# Designing a nanobody against a DUF1236 protein

The target is a DUF1236 domain-containing protein from Hyphomicrobiales.

Target sequence: MIVESDVEPATVDFDINVGVAVPETVTLHPLPPRIIELVPAYRNYVYFILADGRIVIVEPSSHKVVYIIA

Starting nanobody, numbered sequentially like the target: QVQLQESGGGLVQPGGSLRLSCAASGSSFSSALTGWYRQVPGKERELVATIMARGHEIFADSARGRFTISRGNAKNTVYLQMNNLKPEDTAVYYCWSLPRRRLHEDTWGQGTQVTVSS

Modelled complex:
């Protein structure tokens, strides 16, 4: 059985801030259980990781950044 | 890979203060989400506070305004300052660490008892 792999960081060429739309080329993943415990309001949201380690939470319906864990 | 050791627990009267320490060995806390959970026997563990590598802090509602969290200078130590302690804060407090690139592979300390009683 394949062990669940860690998420690869995304590379973007623009500033990531709350409210910014995330391009369709960025792969988005369901939030891990431990992260949901930290930010339970976003339990049904998706995320990606930047190379600098920021965890970017995205609203699935709008593809907009709603929260950044730095 | 990283090993965590808590210290600073003990018995304190209501209204008192304690400072918990968590030391990492084998690796540093850099690039990790780090913080504290607590557990009352017979109940599930609950988040108390988390601090990120860049200083972002998250607190449970029960801790907000009474507890603060910080890192030591070498970034291999995390502190939880607990003020105005109440009997309901009695629990085993666990240091916890989660590497950012491995968000399913958390590490836990062995726990330190905090008892708030007259």
């Amino acid at each position: 059985m394949i062990v669940e792999s860690d998420v690869e960081p995304a590379t973007v060429d623009f500033d990531i801030n709350v409210g910014v739309a995330v391009p369709e080329t960025v792969t988005l993943h369901p939030l891990p259980p431990r992260i949901i415990e930290l930010v339970p309001a976003y339990r049904n949201y998706v995320y990606f990781i930047l190379a600098d380690g920021r965890i970017v939470i995205v609203e699935p319906s709008s593809h907009k950044v709603v929260y950044i864990i730095a | 890979q990283v090993q965590l050791q808590e210290s600073g627990g003990g018995l304190v009267q209501p209204g008192g203060s304690l400072r918990l320490s968590c030391a990492a060995s084998g690796s540093s806390f850099s690039s990790a989400l780090t913080g504290w959970y607590r557990q009352v026997p017979g109940k599930e563990r609950e988040l108390v506070a988390t601090i990120m590598a860049r200083g972002h802090e998250i607190f449970a509602d029960s801790a907000r305004g009474r507890f603060t969290i910080s890192r030591g200078n070498a970034k291999n130590t995390v502190y939880l300052q607990m003020n105005n302690l109440k009997p309901e804060d009695t629990a085993v407090y666990y240091c916890w660490s989660l590497p950012r690139r491995r968000l399913h592979e958390d590490t836990w300390g062995q726990g330190t008892q905090v008892t708030v009683s007259s």

Every structure and binding effect described here is a computed prediction, not a measurement.

## CDR2 and the target's C-terminal end

When A53V+H56E is introduced into the starting nanobody, predicted binding improves. The start has no reliable placement on the target, but this candidate does: in CDR2, Val53 makes a backbone hydrogen bond with target Ala70, and Glu56 hydrogen-bonds to target Tyr67. A carboxylate is a natural partner for a tyrosine hydroxyl, though either replacement could be responsible. Both are carried forward.

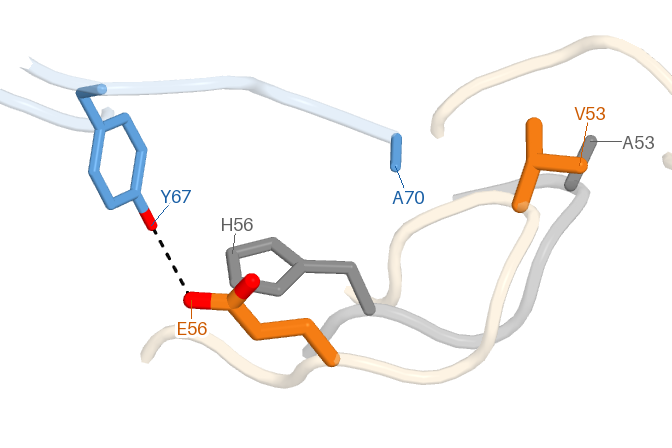
H56E and A53V beside target Tyr67 and Ala70, with old side chains gray, new ones orange and target residues blue. Throughout, dashed lines are the polar contacts of just the one model drawn; some don't hold up in repeat predictions, and the text doesn't count them.

## CDR3 between helix and strands

Against the best design so far, L103T is predicted to bind much more weakly. Leu103 in CDR3 nestles among target Pro32, Ile35, Tyr47 and Ile55, and with threonine there the nanobody no longer docks convincingly. The shorter, more polar side chain probably cannot fill this hydrophobic patch.

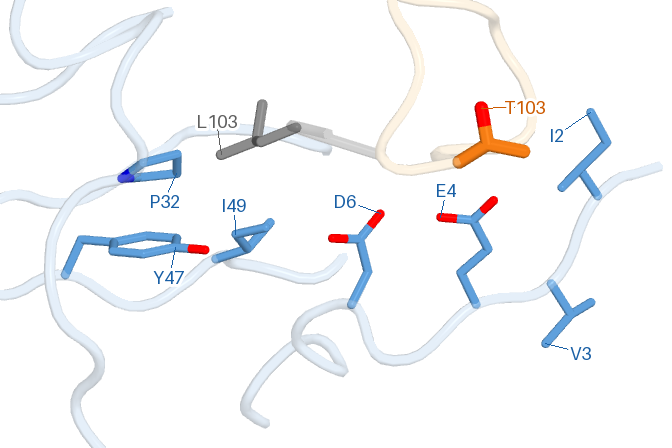
L103T, overlaid on the earlier pose, near target Pro32, Tyr47 and Ile49.

The L98Y+L103Y candidate is expected to bind far more weakly than the best design so far. Leu98 in CDR3 normally rests against Arg34 on the target's helix, and Leu103 occupies its patch. With both turned to tyrosine, no dependable complex emerges. The rings may be too bulky at either site.

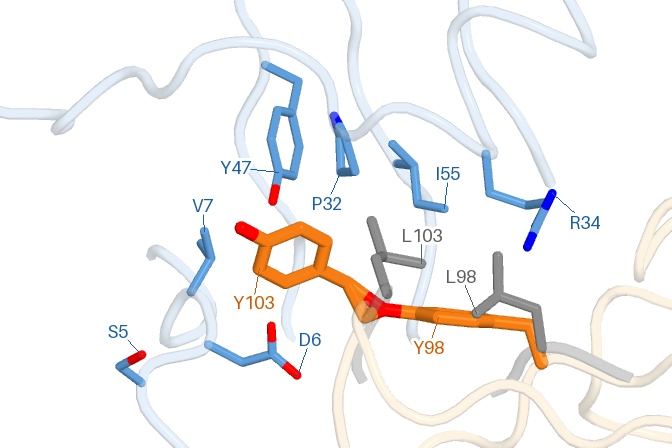
L103Y and L98Y, overlaid on the earlier pose, near target Arg34, Tyr47 and Ile55.

With L33I+T50F+R100L+D106I, predicted binding falls sharply. The replacements disturb Leu33 (CDR1) on target Ile69, Thr50 (CDR2) on target Leu38, Arg100's hydrogen bonds to the backbone of target Asp52 and Gly53, and Asp106's salt bridge with target Arg34. The new side chains can make none of those polar bonds, but the uncertain docking cannot be traced to one position.

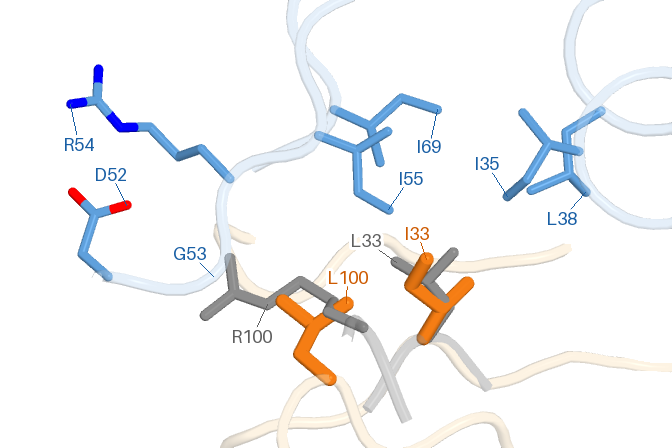
R100L and L33I, overlaid on the earlier pose, near target Asp52, Gly53 and Ile69.

H104Y is computed to bind more tightly than the best design so far. His104 in CDR3 hydrogen-bonds to target Asp6, whereas tyrosine lies against Asp6, Pro32 and Pro33. Aromatic rings stack well on prolines, which plausibly outweighs the lost bond and the looser packing of the binder's Tyr37 and Leu98 on target Arg34. Tyr104 is kept.

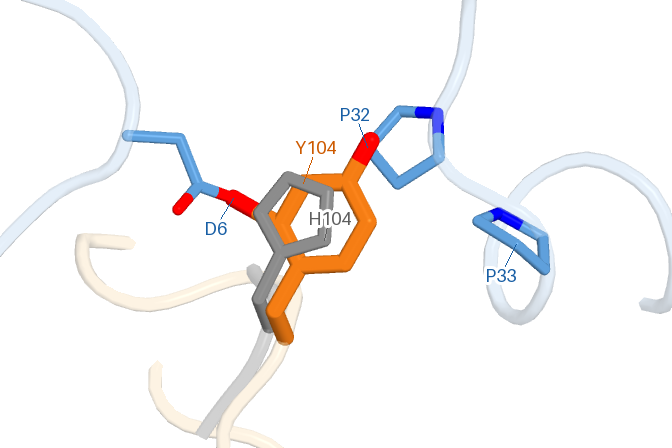
H104Y beside target Asp6, Pro32 and Pro33.

We would expect L98Y+R101K+L103Y+Y104I to bind far more weakly than the best design so far. Leu98 now only grazes the target, but Arg101 hydrogen-bonds to the backbone of target Ala51, and Leu103 and Tyr104 flank target Pro32. Changing them together leaves no credible binding mode, perhaps because so much of CDR3's contact surface is reshaped.

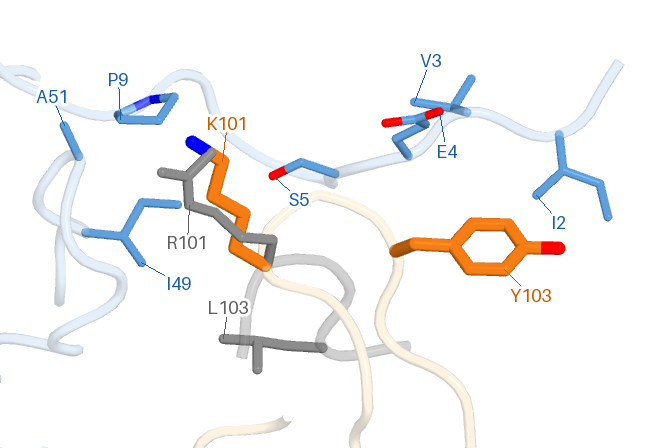
L103Y and R101K, overlaid on the earlier pose, near target Pro9, Ile49 and Ala51.

Introducing W96Y+L98W greatly weakens predicted binding. Trp96, at the base of CDR3, covers target Arg34 and Leu38, while Leu98 brushes Arg34 and Ile35. The candidate's position on the target becomes uncertain, so shifting the bulk from 96 to 98 seems to suit this helix poorly.

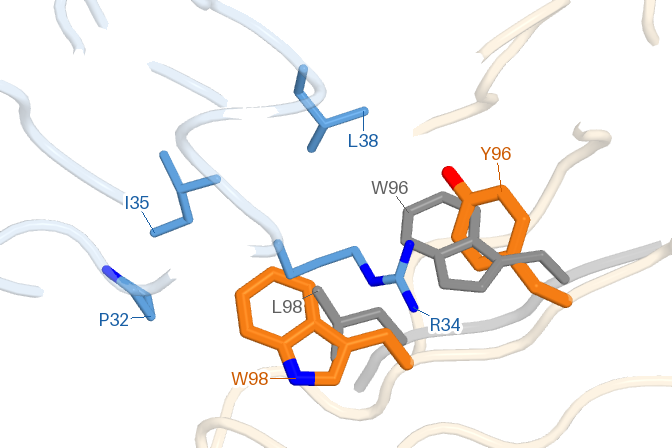
L98W and W96Y near target Arg34, Ile35 and Leu38.

Next to the best design so far, T50W+E56L+R101N+L103Y is a much weaker predicted binder, with no settled orientation. Tryptophan brings bulk where Thr50 meets target Leu38, and leucine cannot make Glu56's hydrogen bond to target Tyr67. Arg101 and Leu103 lose their side chains' fit to the target or at least alter it, so several explanations are open.

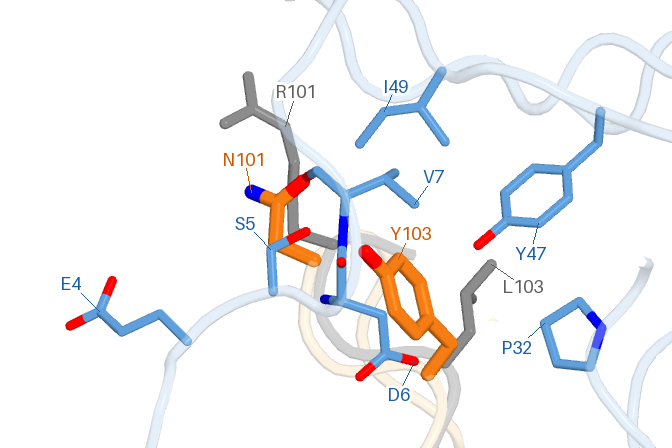
L103Y and R101N, overlaid on the earlier pose, near target Val7, Pro32 and Tyr47.

## CDR3 beside the target's helix and N-terminal loop

The E105N+D106E candidate should, by prediction, bind on par with the best design so far. Neither glutamate nor asparagine at binder position 105 holds a steady contact. Glu106 still leans on target Arg34, but without the salt bridge Asp106 makes. The pair is not adopted here.

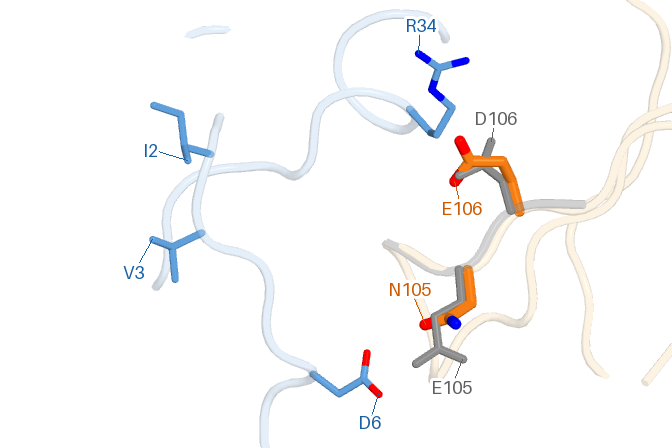
D106E and E105N near target Asp6 and Arg34.

When L103D+Y104R is introduced, modelled binding is greatly weakened and no reliable complex forms. Charges replace both the leucine in the hydrophobic patch and the tyrosine on target Pro32 and Pro33. Burying aspartate is probably costly, although arginine may share the blame.

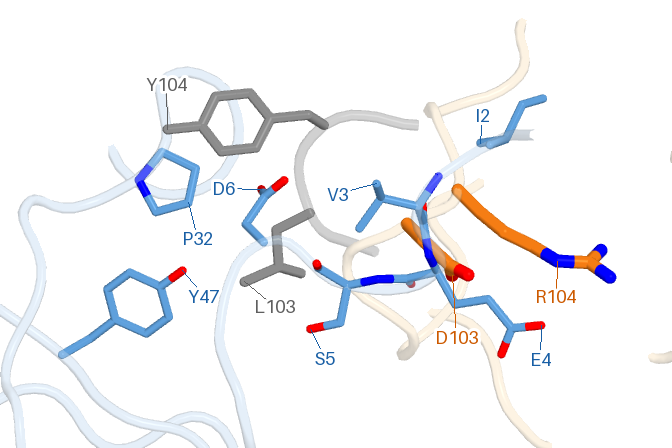
L103D and Y104R, overlaid on the earlier pose, near target Asp6, Pro32 and Tyr47.

R102N is predicted to bind more weakly than the best design so far. Arg102 has no steady partner, and asparagine only skims target Val3, Glu4 and Ser5. Nearby, Arg100 leaves target Ile55 and Arg101 loses its bond to target Ala51. That shift in CDR3 may outweigh a new salt bridge from binder Arg54 to target Asp52.

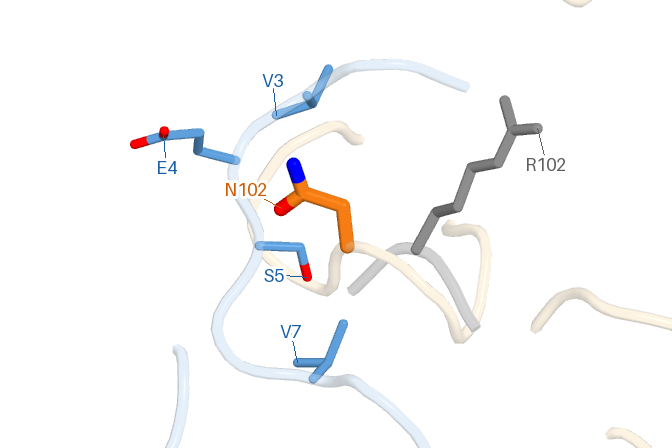
R102N beside target Val3, Glu4 and Ser5.

## The CDR loops across the target's strands

The A32S+M52F+R100V+R102N candidate is expected to bind more strongly than the best design so far. Where Met52 touches target Tyr67 and Ile69, Phe52 spans Leu38, Ile55 and Ile69, a good hydrophobic setting for a ring. Val100 keeps Arg100's packing on target Gly53 and Ile55 but gives up its hydrogen bond to Asp52. Asn102 now hydrogen-bonds to the backbone of target Glu4, while position 32 still has no steady contact.

Binder Leu33 also moves from target Ile69 to Ile55, and Val53 trades its bond with target Ala70 for packing on Gly53. Since R102N alone was unfavorable, the gain probably depends on its companions. All four replacements are carried forward.

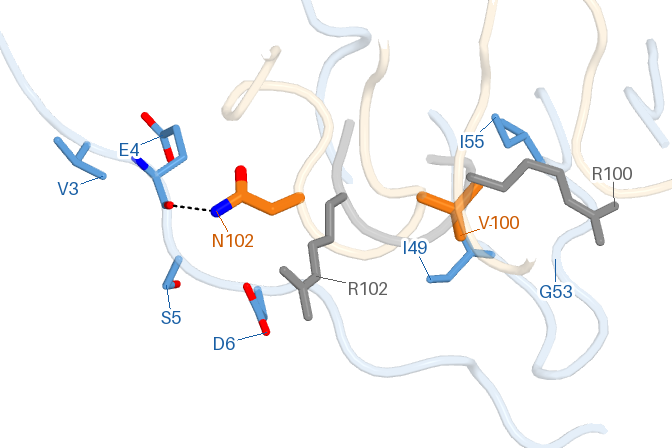
R100V and R102N near target Glu4, Gly53 and Ile55.

Adding L33K+L98K cuts predicted binding severely and leaves the docking unresolved. Leu33 sits on target Ile55, and Leu98 on target Arg34. Lysines would put positive charge against a hydrophobic side chain and beside another positive charge, and either could be unfavorable.

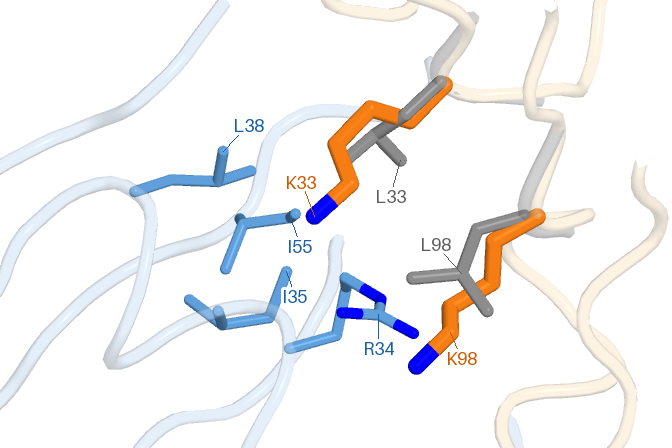
L33K and L98K, overlaid on the earlier pose, near target Arg34 and Ile55.

## Charges and packing around the helix

Tried again on the present background, E105N+D106E is predicted to bind more tightly than the best design so far. Glu105 now lies close to target Asp6, and asparagine removes that like-charge pairing. Glu106 this time preserves the salt bridge with target Arg34, and framework Tyr37 gains contact with target Glu37. These differences may explain why a previously neutral pair now helps, and it is kept.

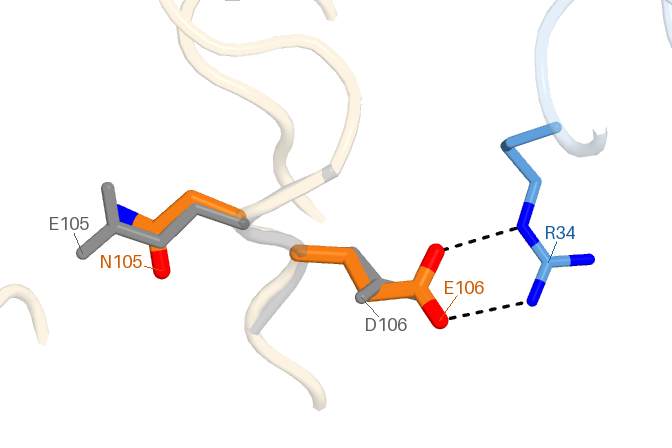
D106E and E105N with target Arg34.

T50E+N102F is expected to bind much more weakly than the best design so far. Glu50 still meets target Leu38, placing a charge against a hydrophobic residue, while Phe102 settles on target Ser5 and Asp6, which Asn102 only brushes. Binder Phe52 and Val100 both come off target Ile55. That loss may outweigh new polar bonds from binder Tyr37 to target Arg34 and from Arg101 to target Asp6.

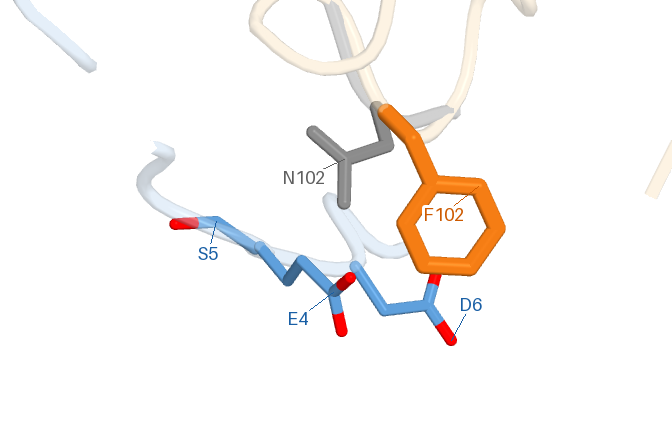
N102F beside target Glu4, Ser5 and Asp6.

## CDR1 and its neighbors

When L33W+R54N is introduced, predicted binding drops steeply and the nanobody has no convincing placement. Tryptophan may be too large for Leu33's spot on target Ile55. In CDR2, binder Arg54 packs against target Asp52, Arg54 and Ala70, and asparagine cannot reproduce its salt bridge to Asp52. Either change could account for the result.

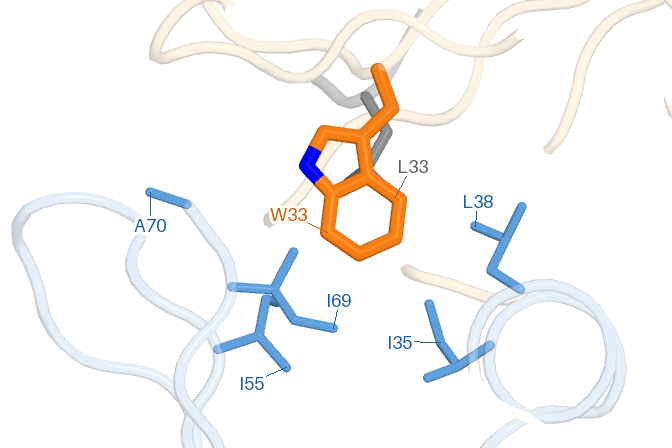
L33W near target Leu38, Ile55 and Ile69.

S31N and the best design so far are predicted to bind about equally. Ser31 in CDR1 has no stable contact, and asparagine only just reaches target Ala51, Asp52 and Gly53, apparently too lightly to matter. Serine stays.

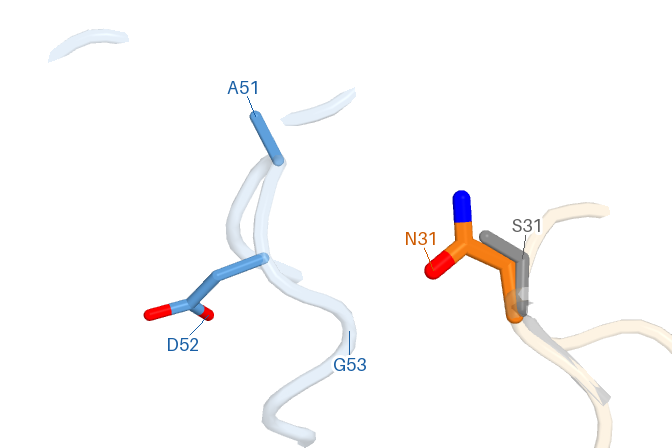
S31N beside target Ala51, Asp52 and Gly53.

The F29L candidate is expected to bind on par with the best design so far. Neither side chain at this CDR1 position engages the target steadily, so phenylalanine is retained.

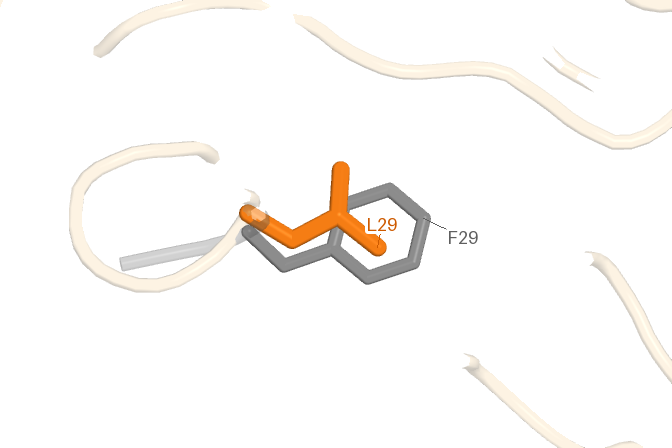
F29L, with no target residue close enough to draw.

## What the target asks of a binder

The best design overall carries A32S+M52F+A53V+H56E+R100V+R102N+H104Y+E105N+D106E. It is predicted to bind far better than the start, with moderate confidence in the modelled interface.

Final sequence: QVQLQESGGGLVQPGGSLRLSCAASGSSFSSSLTGWYRQVPGKERELVATIFVRGEEIFADSARGRFTISRGNAKNTVYLQMNNLKPEDTAVYYCWSLPVRNLYNETWGQGTQVTVSS

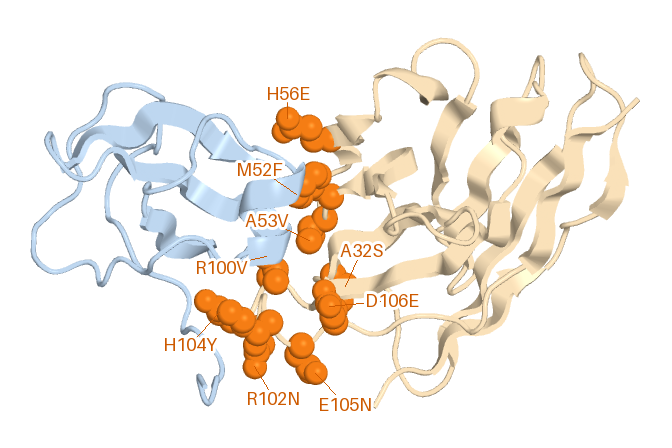
The final complex, with the target pale blue, the binder pale orange and side chains that differ from the start as orange spheres.

The predictions favor hydrophobic cover across the target's helix and strands. Binder Leu103 fits against target Pro32, Ile35 and Tyr47, and an aromatic at 104 lies over the target's prolines. Leu33, Phe52 and Val100 converge on target Ile55, while Leu47, Thr50, Phe52 and Ile58 surround target Leu38. Trp96, Leu98 and Trp108 pack along target Arg34.

Around this core, they favor complementary polar groups: binder Glu106 with target Arg34, Glu56 with target Tyr67, Arg54 with target Asp52, and Arg101 with target Glu8 and the Val7 backbone. A neutral residue appears to suit binder position 105, while positions 29 and 31 seem indifferent to the changes tried.

The predictions argue against replacing Leu103 with a smaller, polar residue. They also disfavor charges or larger rings at binder positions 33, 50, 98 and 103, though that evidence comes from combined replacements. Changes at 102, 105 and 106 appear to depend on their surroundings and are best judged afresh on each new background.